Substitutions in a minibinder against a Melioribacter YCII-related domain-containing protein

Target, the YCII-related domain-containing protein from Melioribacter: MSRFILLYIGDGKSGDPEKDSDNYNKYMEWLGKLNKILVSPANPLKDNTIVKSDRIIENVSVTGLSGYTIIEAANIKEAAEISKGCPFLDSGGVIEIAELIQMNR

Starting minibinder: NELSEEEKESEEVPEEIKELSKKLRELQKSKGSRKEKIRKAAEVARDALKELEEKGLGGYRDLFISLFLSYLHFMFPPLSDEEEEEIERILNQ

This is the structural model for those sequences.
Amino acid sequence: MSRFILLYIGDGKSGDPEKDSDNYNKYMEWLGKLNKILVSPANPLKDNTIVKSDRIIENVSVTGLSGYTIIEAANIKEAAEISKGCPFLDSGGVIEIAELIQMNR
Amino acid sequence: NELSEEEKESEEVPEEIKELSKKLRELQKSKGSRKEKIRKAAEVARDALKELEEKGLGGYRDLFISLFLSYLHFMFPPLSDEEEEEIERILNQ
């Protein structure tokens, strides 16, 4: 089993607060179904800040990163298949997946 | 061959998580200040956590807290440090 980070790209909001709340409830339920394979469940992020050698740009994101989840799966193909069920995708979001390299195992 | 399905897979989300979702949706629609809504949401979550533990479902505590905090950050951005501290305090009552 390997660990995969799911990077949520986009804020997950459609502009309709009622739809957004309903979709978030579906997201909560989806995560609940993954319980045994969750390494780190829901991790919202804020205050995205860009650091360059000569300046700091506050409240700006290059990718629109809004949060992440870490799961266990056999390989990237399985991790991607699991991620297809995520309601974050239904609100215009994108999920970028990468394997976390395990150095000591 | 096999361990029980309960040991290998979670087929259902605990009812307390479903109830939390429902109560939070109702609270979001109600009238009240931001401060009052956040406080009431934390109290609802605290009480649901106690129910989880009373029913022997304490293994879901970390998941439950993560889902609840993620909900607050999604619905009430940005939470201040003071609001986060108050939420944590209420959850641990």

All structures and binding effects described here come from computer prediction rather than from experiments.

1. The first design makes the substitution P14A in binder helix 1, where the proline has no steady contact with the target. The modelled interface improves greatly, and this design becomes the parent. A14 packs on target K33, binder S10 and V13 reach target N35, and binder I17 meets target M28, although some contacts with target G32, Y24 and K13 are lost. Proline cannot donate a backbone hydrogen bond, so alanine probably lets this stretch of helix settle more easily against the target.

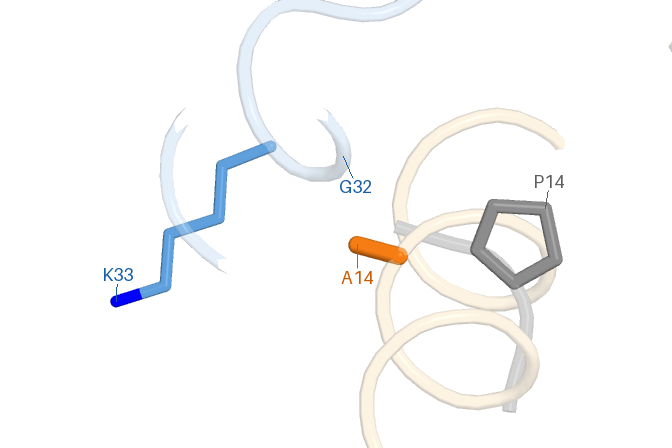
P14A near target G32 and K33, with the old binder laid onto the new pose, the old side chain gray, the new one orange and target residues blue. Throughout, dashed lines are the polar contacts of just the one model drawn; some don't hold up in repeat predictions, and the text doesn't count them.

2. Next come E6A in helix 1 and S66T in helix 3. Binder E6 packs on target K36, and binder S66 on target P41. The pair is predicted to be harmless but no better, so the parent stays. A6 only grazes K36, while T66 touches both P41 and A42 of the target. Either both changes matter little or their effects cancel.

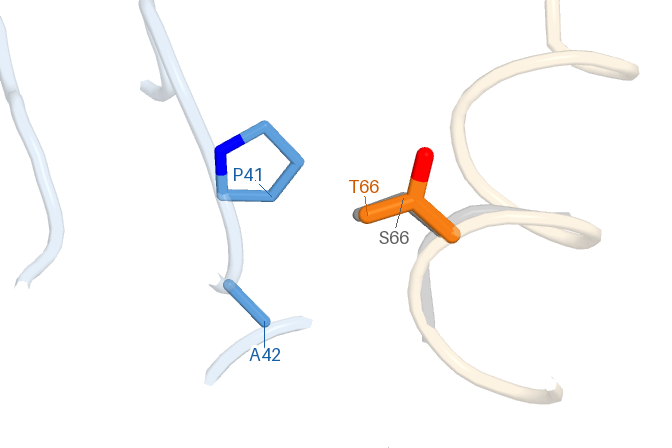
S66T beside target P41 and A42.

3. I17L and R25Y both alter helix 1. Binder I17 lies against target M28 and G32, while binder R25 forms a salt bridge with target D22 and packs on target N25. This design underperforms badly in silico and is dropped. It yields no reliable pose from which to read new contacts. Tyrosine gives up the charge pairing and leucine changes the shape facing G32, so either could be responsible.

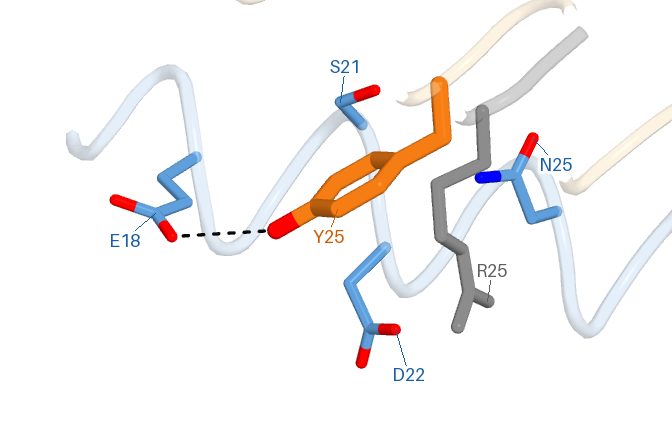
R25Y with target E18, S21, D22 and N25.

4. This design combines L24A in helix 1 with F74Y in helix 3. Binder L24 packs on target M28, and binder F74 on target K13, D20 and Y24. The substitutions are predicted to be very harmful, and neither is kept. The binder can no longer be placed with confidence. Alanine may leave a gap beside M28, and the tyrosine hydroxyl may lack room or a partner.

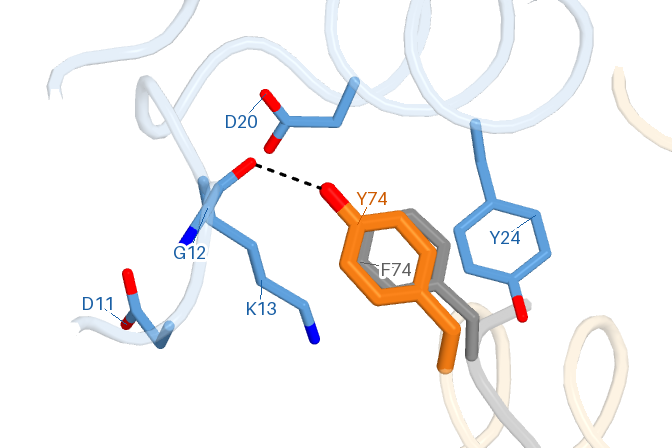
F74Y among target D11, G12, K13, D20 and Y24.

5. Both L67Y and F74M fall in helix 3. Binder L67 rests on target M28 and L31, and binder F74 on target K13, D20 and Y24. The modelled interface deteriorates sharply, leaving the parent in place. No dependable complex emerges. Tyrosine could be too bulky for the greasy patch that leucine covers, and flexible methionine could be a poor replacement for a flat ring.

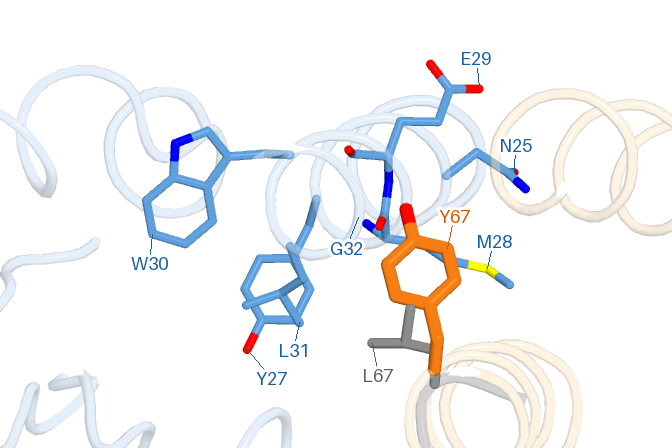
L67Y near target M28, L31 and G32, with the variant laid onto the earlier design's pose.

6. Here I17V is paired with S66D. Binder I17 touches target M28 and G32, and binder S66 touches target P41. The design outperforms the parent in silico, and both substitutions are carried forward. V17 and D66 touch the same residues as their predecessors, so the contacts do not explain the gain. Valine may fit more comfortably opposite the glycine, but its effect cannot be separated from that of the aspartate.

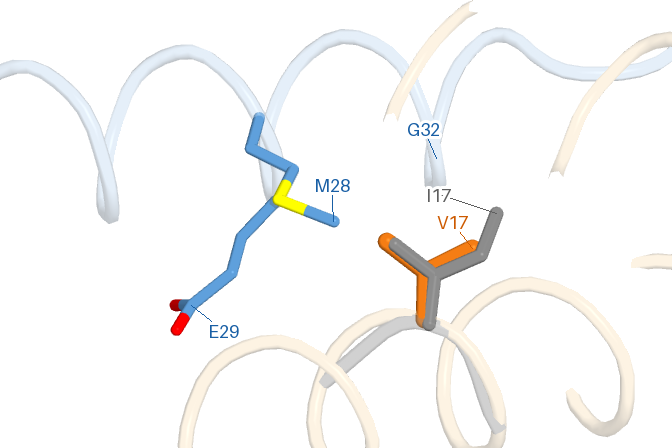
I17V facing target M28, E29 and G32.

7. R25H replaces the binder's salt bridge partner for target D22, and L67I replaces the leucine on target M28 and L31. Together they are predicted to be harmful and are discarded. H25 hydrogen bonds to target D22 and N25, and I67 keeps the leucine's partners. However, binder V17 leaves target M28, and binder S21 loses its hydrogen bond to target E29 while gaining contact with M28. This suggests that one or both new shapes shift helix 1 unfavorably.

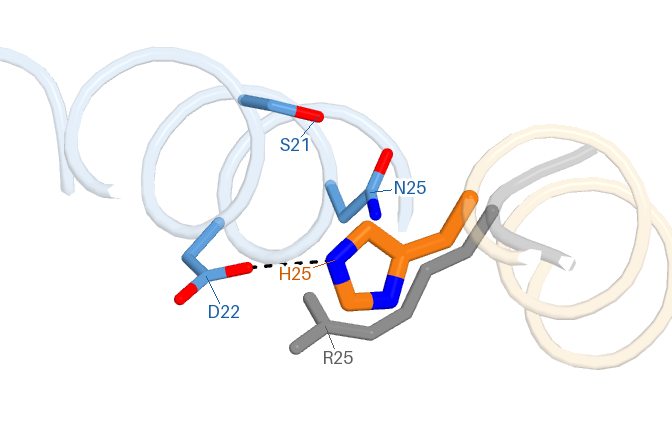
R25H with target S21, D22 and N25.

8. The substitutions here are D66G and F74M, in helix 3. Binder D66 packs on target P41, and binder F74 on target K13, D20 and Y24. In silico, the design underperforms by a wide margin, and the parent is retained. Its placement is too uncertain to show contacts. F74M has now appeared in two such designs, which casts suspicion on it, though glycine could also weaken the helix.

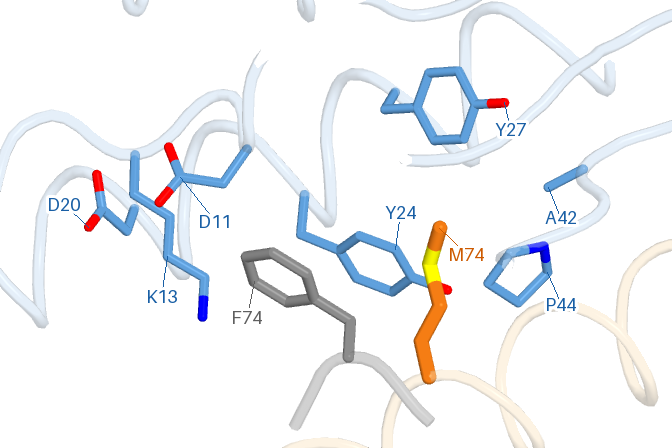
F74M near target K13, D20, Y24 and P44.

9. R25Q in helix 1 comes with L63F in helix 3. Binder R25 forms its salt bridge with target D22, and binder L63 packs on target N35 and P41. The modelled interface improves, making this the new parent. F63 spreads across target G32, N35, L38 and P41, while Q25 hydrogen bonds to target D22 and packs on N25. Binder K29 now supplies a salt bridge to D22, and binder S70 trades a hydrogen bond to target Y24 for one to the backbone of target A42. The ring plausibly fills its site better while D22 stays satisfied, but neither substitution is tested alone.

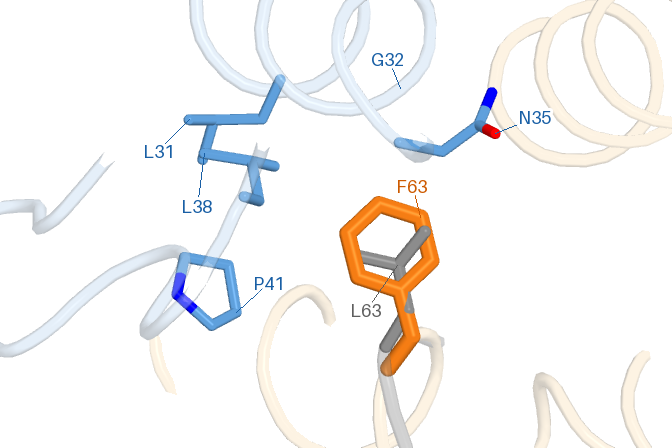
L63F among target L31, G32, N35, L38 and P41.

10. F74H is made by itself, at a binder position that now packs on target G12, K13, D20 and Y24. It is predicted to be strongly harmful and is rejected. H74 retains only Y24. In helix 1, binder Q25 gains hydrogen bonds, but binder L20 leaves target M28 and binder S21 loses backbone-mediated bonds with target N25. A smaller, more polar ring apparently cannot fill this site. With the tyrosine and methionine designs, this points to a specific need for phenylalanine.

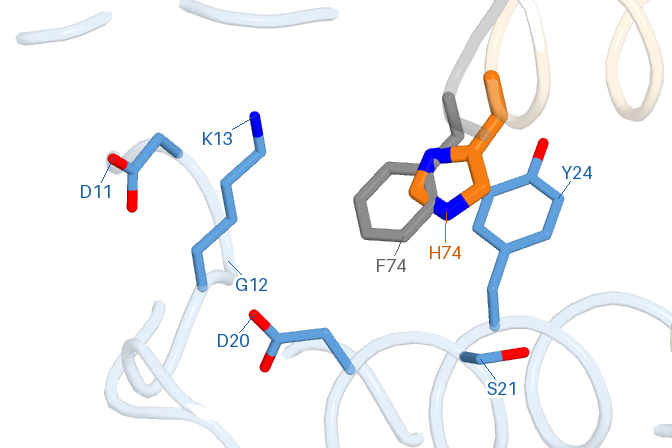
F74H near target G12, K13, D20 and Y24.

11. This design carries Q28N in helix 1 and H73Y in helix 3. Binder Q28 just brushes target S21, and binder H73 packs on target P44. The changes are predicted to be harmless, with no gain to justify a new parent. N28 remains marginal and Y73 still packs on P44, although contacts with target P41, A42 and Y24 drop away elsewhere. Either ring seems able to cover the proline.

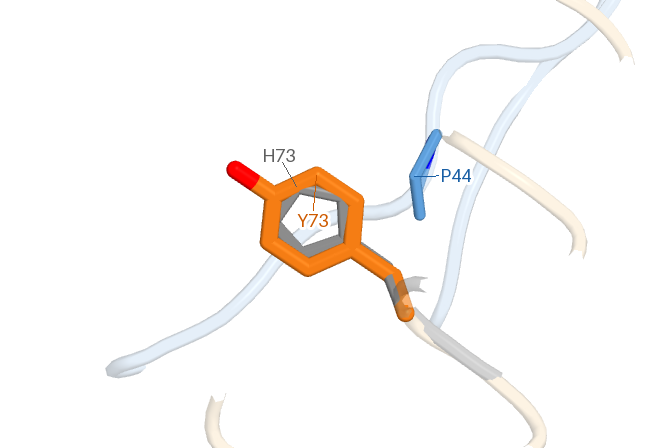
H73Y beside target P44.

12. L20M changes the helix 1 leucine on target M28, and F63V changes the binder ring spanning target G32, N35, L38 and P41. The modelled interface deteriorates severely, so both are set aside. M20 makes no lasting contact and V63 reaches only L38. New contacts elsewhere, including a salt bridge from binder K29 to target E18, do not compensate. Lost packing is the likely cause, and both positions lose some.

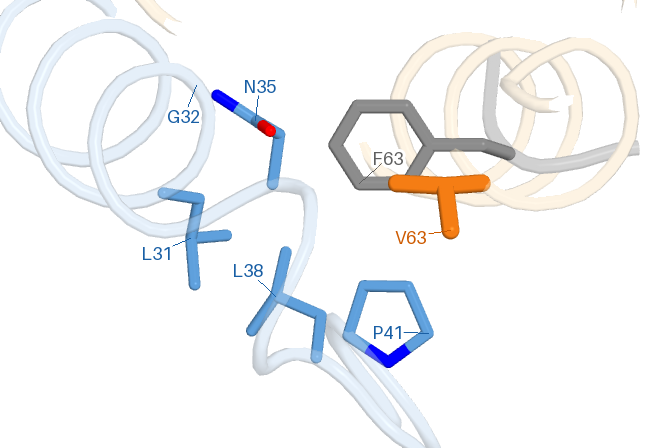
F63V with target L31, G32, N35, L38 and P41.

13. E6G in helix 1 is combined with Y60R in the loop before helix 3. Binder E6 touches target K36, and binder Y60 packs on target N35. The modelled interface is about as good as before, and the parent stands. G6 hardly meets K36, while R60 hydrogen bonds to N35. As with E6A, the glutamate looks dispensable, and N35 seems to accept either packing or a hydrogen bond from position 60.

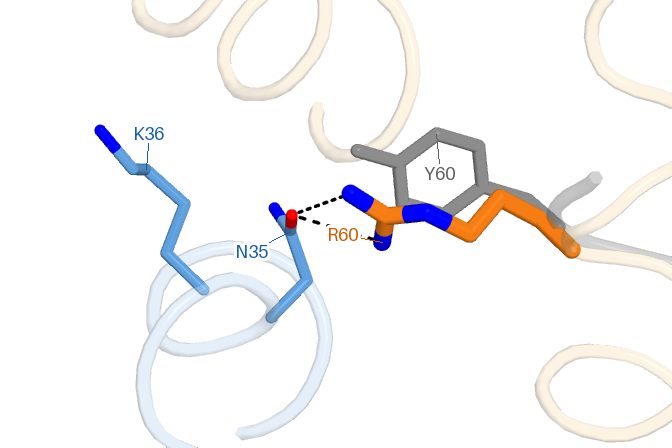
Y60R near target N35 and K36.

14. A14D and L24Q are both in helix 1, where binder A14 packs on target K33 and binder L24 on target M28. The design underperforms in silico and is not kept. D14 touches target G32 and K33 without forming a salt bridge, and Q24 has no steady contact. The salt bridge between binder K29 and target D22 also disappears. Uncovering M28 may be costly, as may placing aspartate, a poor helix former, at position 14.

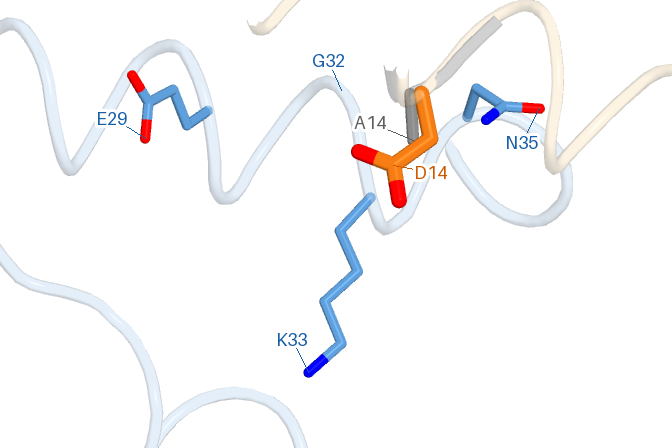
A14D with target E29, G32, K33 and N35.

15. E16K reverses the charge of a helix 1 residue that has no steady contact with the target. The substitution is predicted to be harmless, and the parent is unchanged. K16 makes no steady contact either, so this position probably faces solvent, where either charge will do.

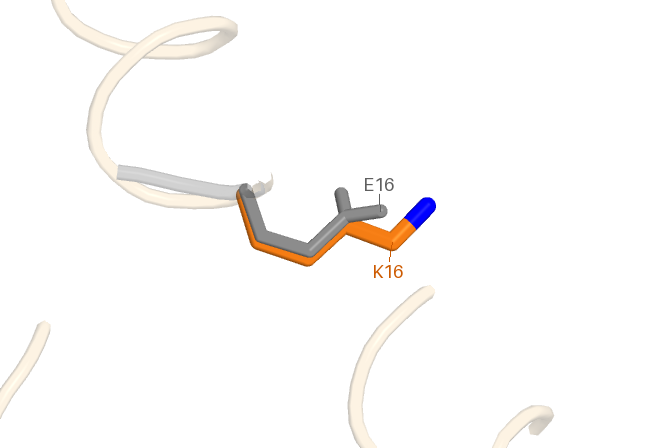
E16K, with no target residue close enough to be drawn.

16. Q25L is tried with F63Y. Binder Q25 hydrogen bonds to target D22 and packs on N25, while binder F63 covers target G32, N35, L38 and P41. The pair is predicted to be highly harmful and is abandoned. No trustworthy binding pose results. Leucine cannot hydrogen bond to D22, and the added hydroxyl at position 63 may crowd a close fit. Either would be a reasonable explanation.

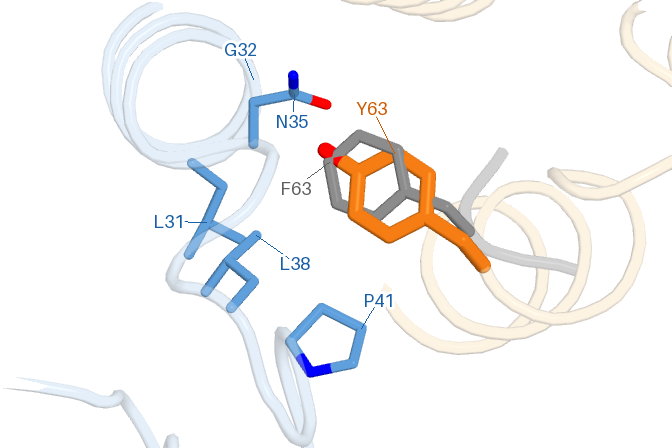
F63Y among target L31, G32, N35, L38 and P41.

17. This design has S10L and F63L. Binder S10, in helix 1, hydrogen bonds to target N35 through both backbone and side chain and packs on K36. Binder F63 lies across target G32, N35, L38 and P41. The design falls far short of the parent in silico and is dropped, with no convincing pose. Earlier parents tolerate leucine at 63, so suspicion leans toward S10L, which swaps a hydrogen-bonding hydroxyl for bulk.

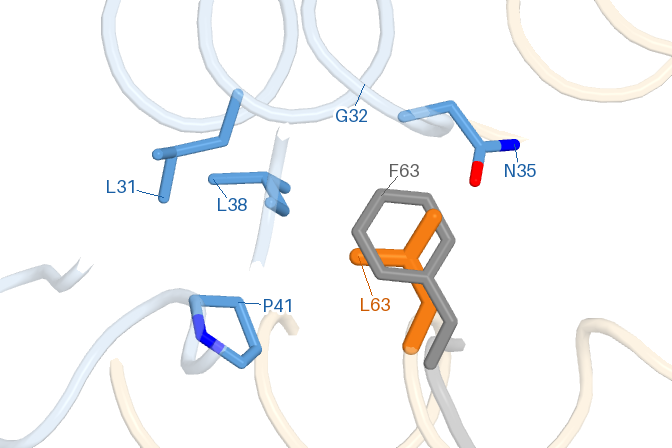
F63L with target L31, G32, N35, L38 and P41.

18. E6R and A14R place arginines in helix 1, where binder E6 packs on target K36 and binder A14 on target K33. The modelled interface deteriorates greatly, and the parent stays. R6 scarcely touches K36, while R14 packs on target G32 and K33. Binder S10 loses its backbone bond to target N35, and binder V17 and L67 both leave target M28. Repulsion from the target lysines, or excess bulk at 14, may disturb how the binder sits.

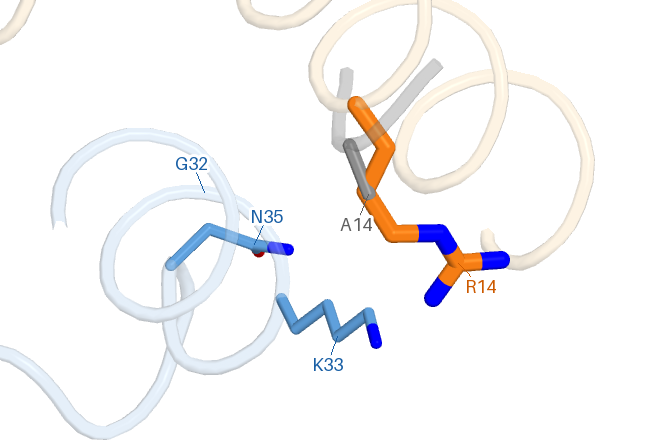
A14R near target G32, K33 and N35.

19. L24A returns, this time with Y60E. Binder L24 packs on target M28, and binder Y60 on target N35. These substitutions are predicted to be very harmful and are not adopted. Neither A24 nor E60 holds a steady contact, and the salt bridge from binder K29 to target D22 is lost. Every design replacing L24 fares worse, which suggests that its packing matters, although each also carries another substitution.

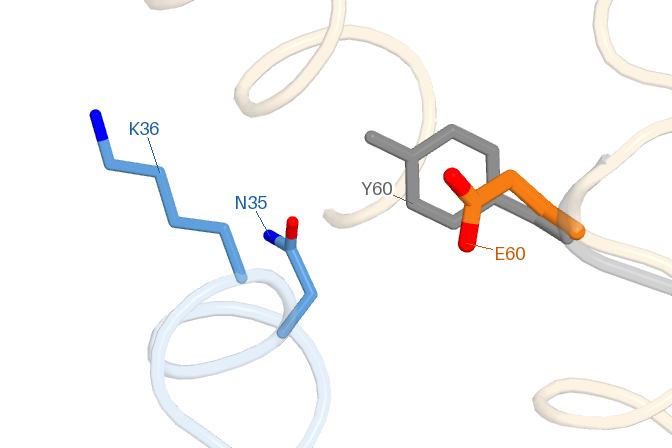
Y60E near target N35 and K36.

The best design overall is design 9, which carries P14A, I17V, R25Q, L63F and S66D. It greatly outperforms the starting binder in silico, and its interface is predicted with confidence.

Final minibinder: NELSEEEKESEEVAEEVKELSKKLQELQKSKGSRKEKIRKAAEVARDALKELEEKGLGGYRDFFIDLFLSYLHFMFPPLSDEEEEEIERILNQ

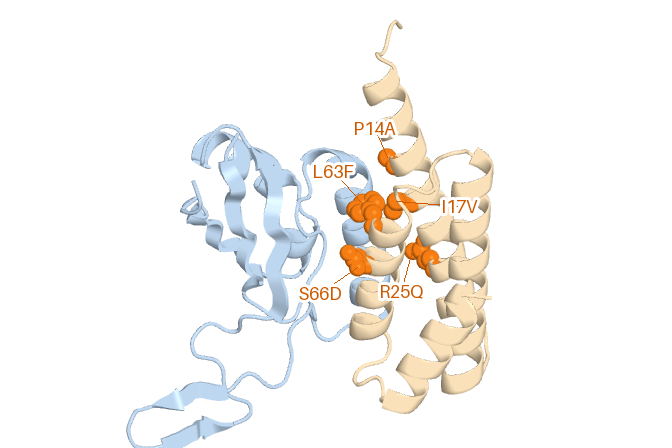
The whole final complex, with the target pale blue, the binder pale orange and side chains that differ from the start shown as orange spheres.

The predictions favor a binder that lays helices 1 and 3 across the target helix bearing Y24, M28 and G32. The clearest evidence, from single substitutions, is for alanine over proline at binder position 14 and phenylalanine over histidine at 74, where the ring meets target G12, K13, D20 and Y24.

The remaining preferences are inferred from paired substitutions. Target M28 is best served by nonpolar side chains, namely binder V17, L20, L24 and L67. Binder F63 suits the patch formed by target G32, N35, L38 and P41, and binder D66 is compatible with P41. Polar partners are favored around this core, with binder S10 bonding to target N35, binder S21 to target N25 and E29, and binder Q25 and K29 to target D22.

Binder positions 16, 28 and 73 accept the changes tried, while position 6 tolerates small residues and position 60 tolerates arginine. The predictions argue against replacing F74, shrinking L24 or making it polar, putting valine or tyrosine at 63, and placing leucine at 10 or leucine or tyrosine at 25. They also disfavor a charged residue at 14 and the pair of arginines facing target K33 and K36.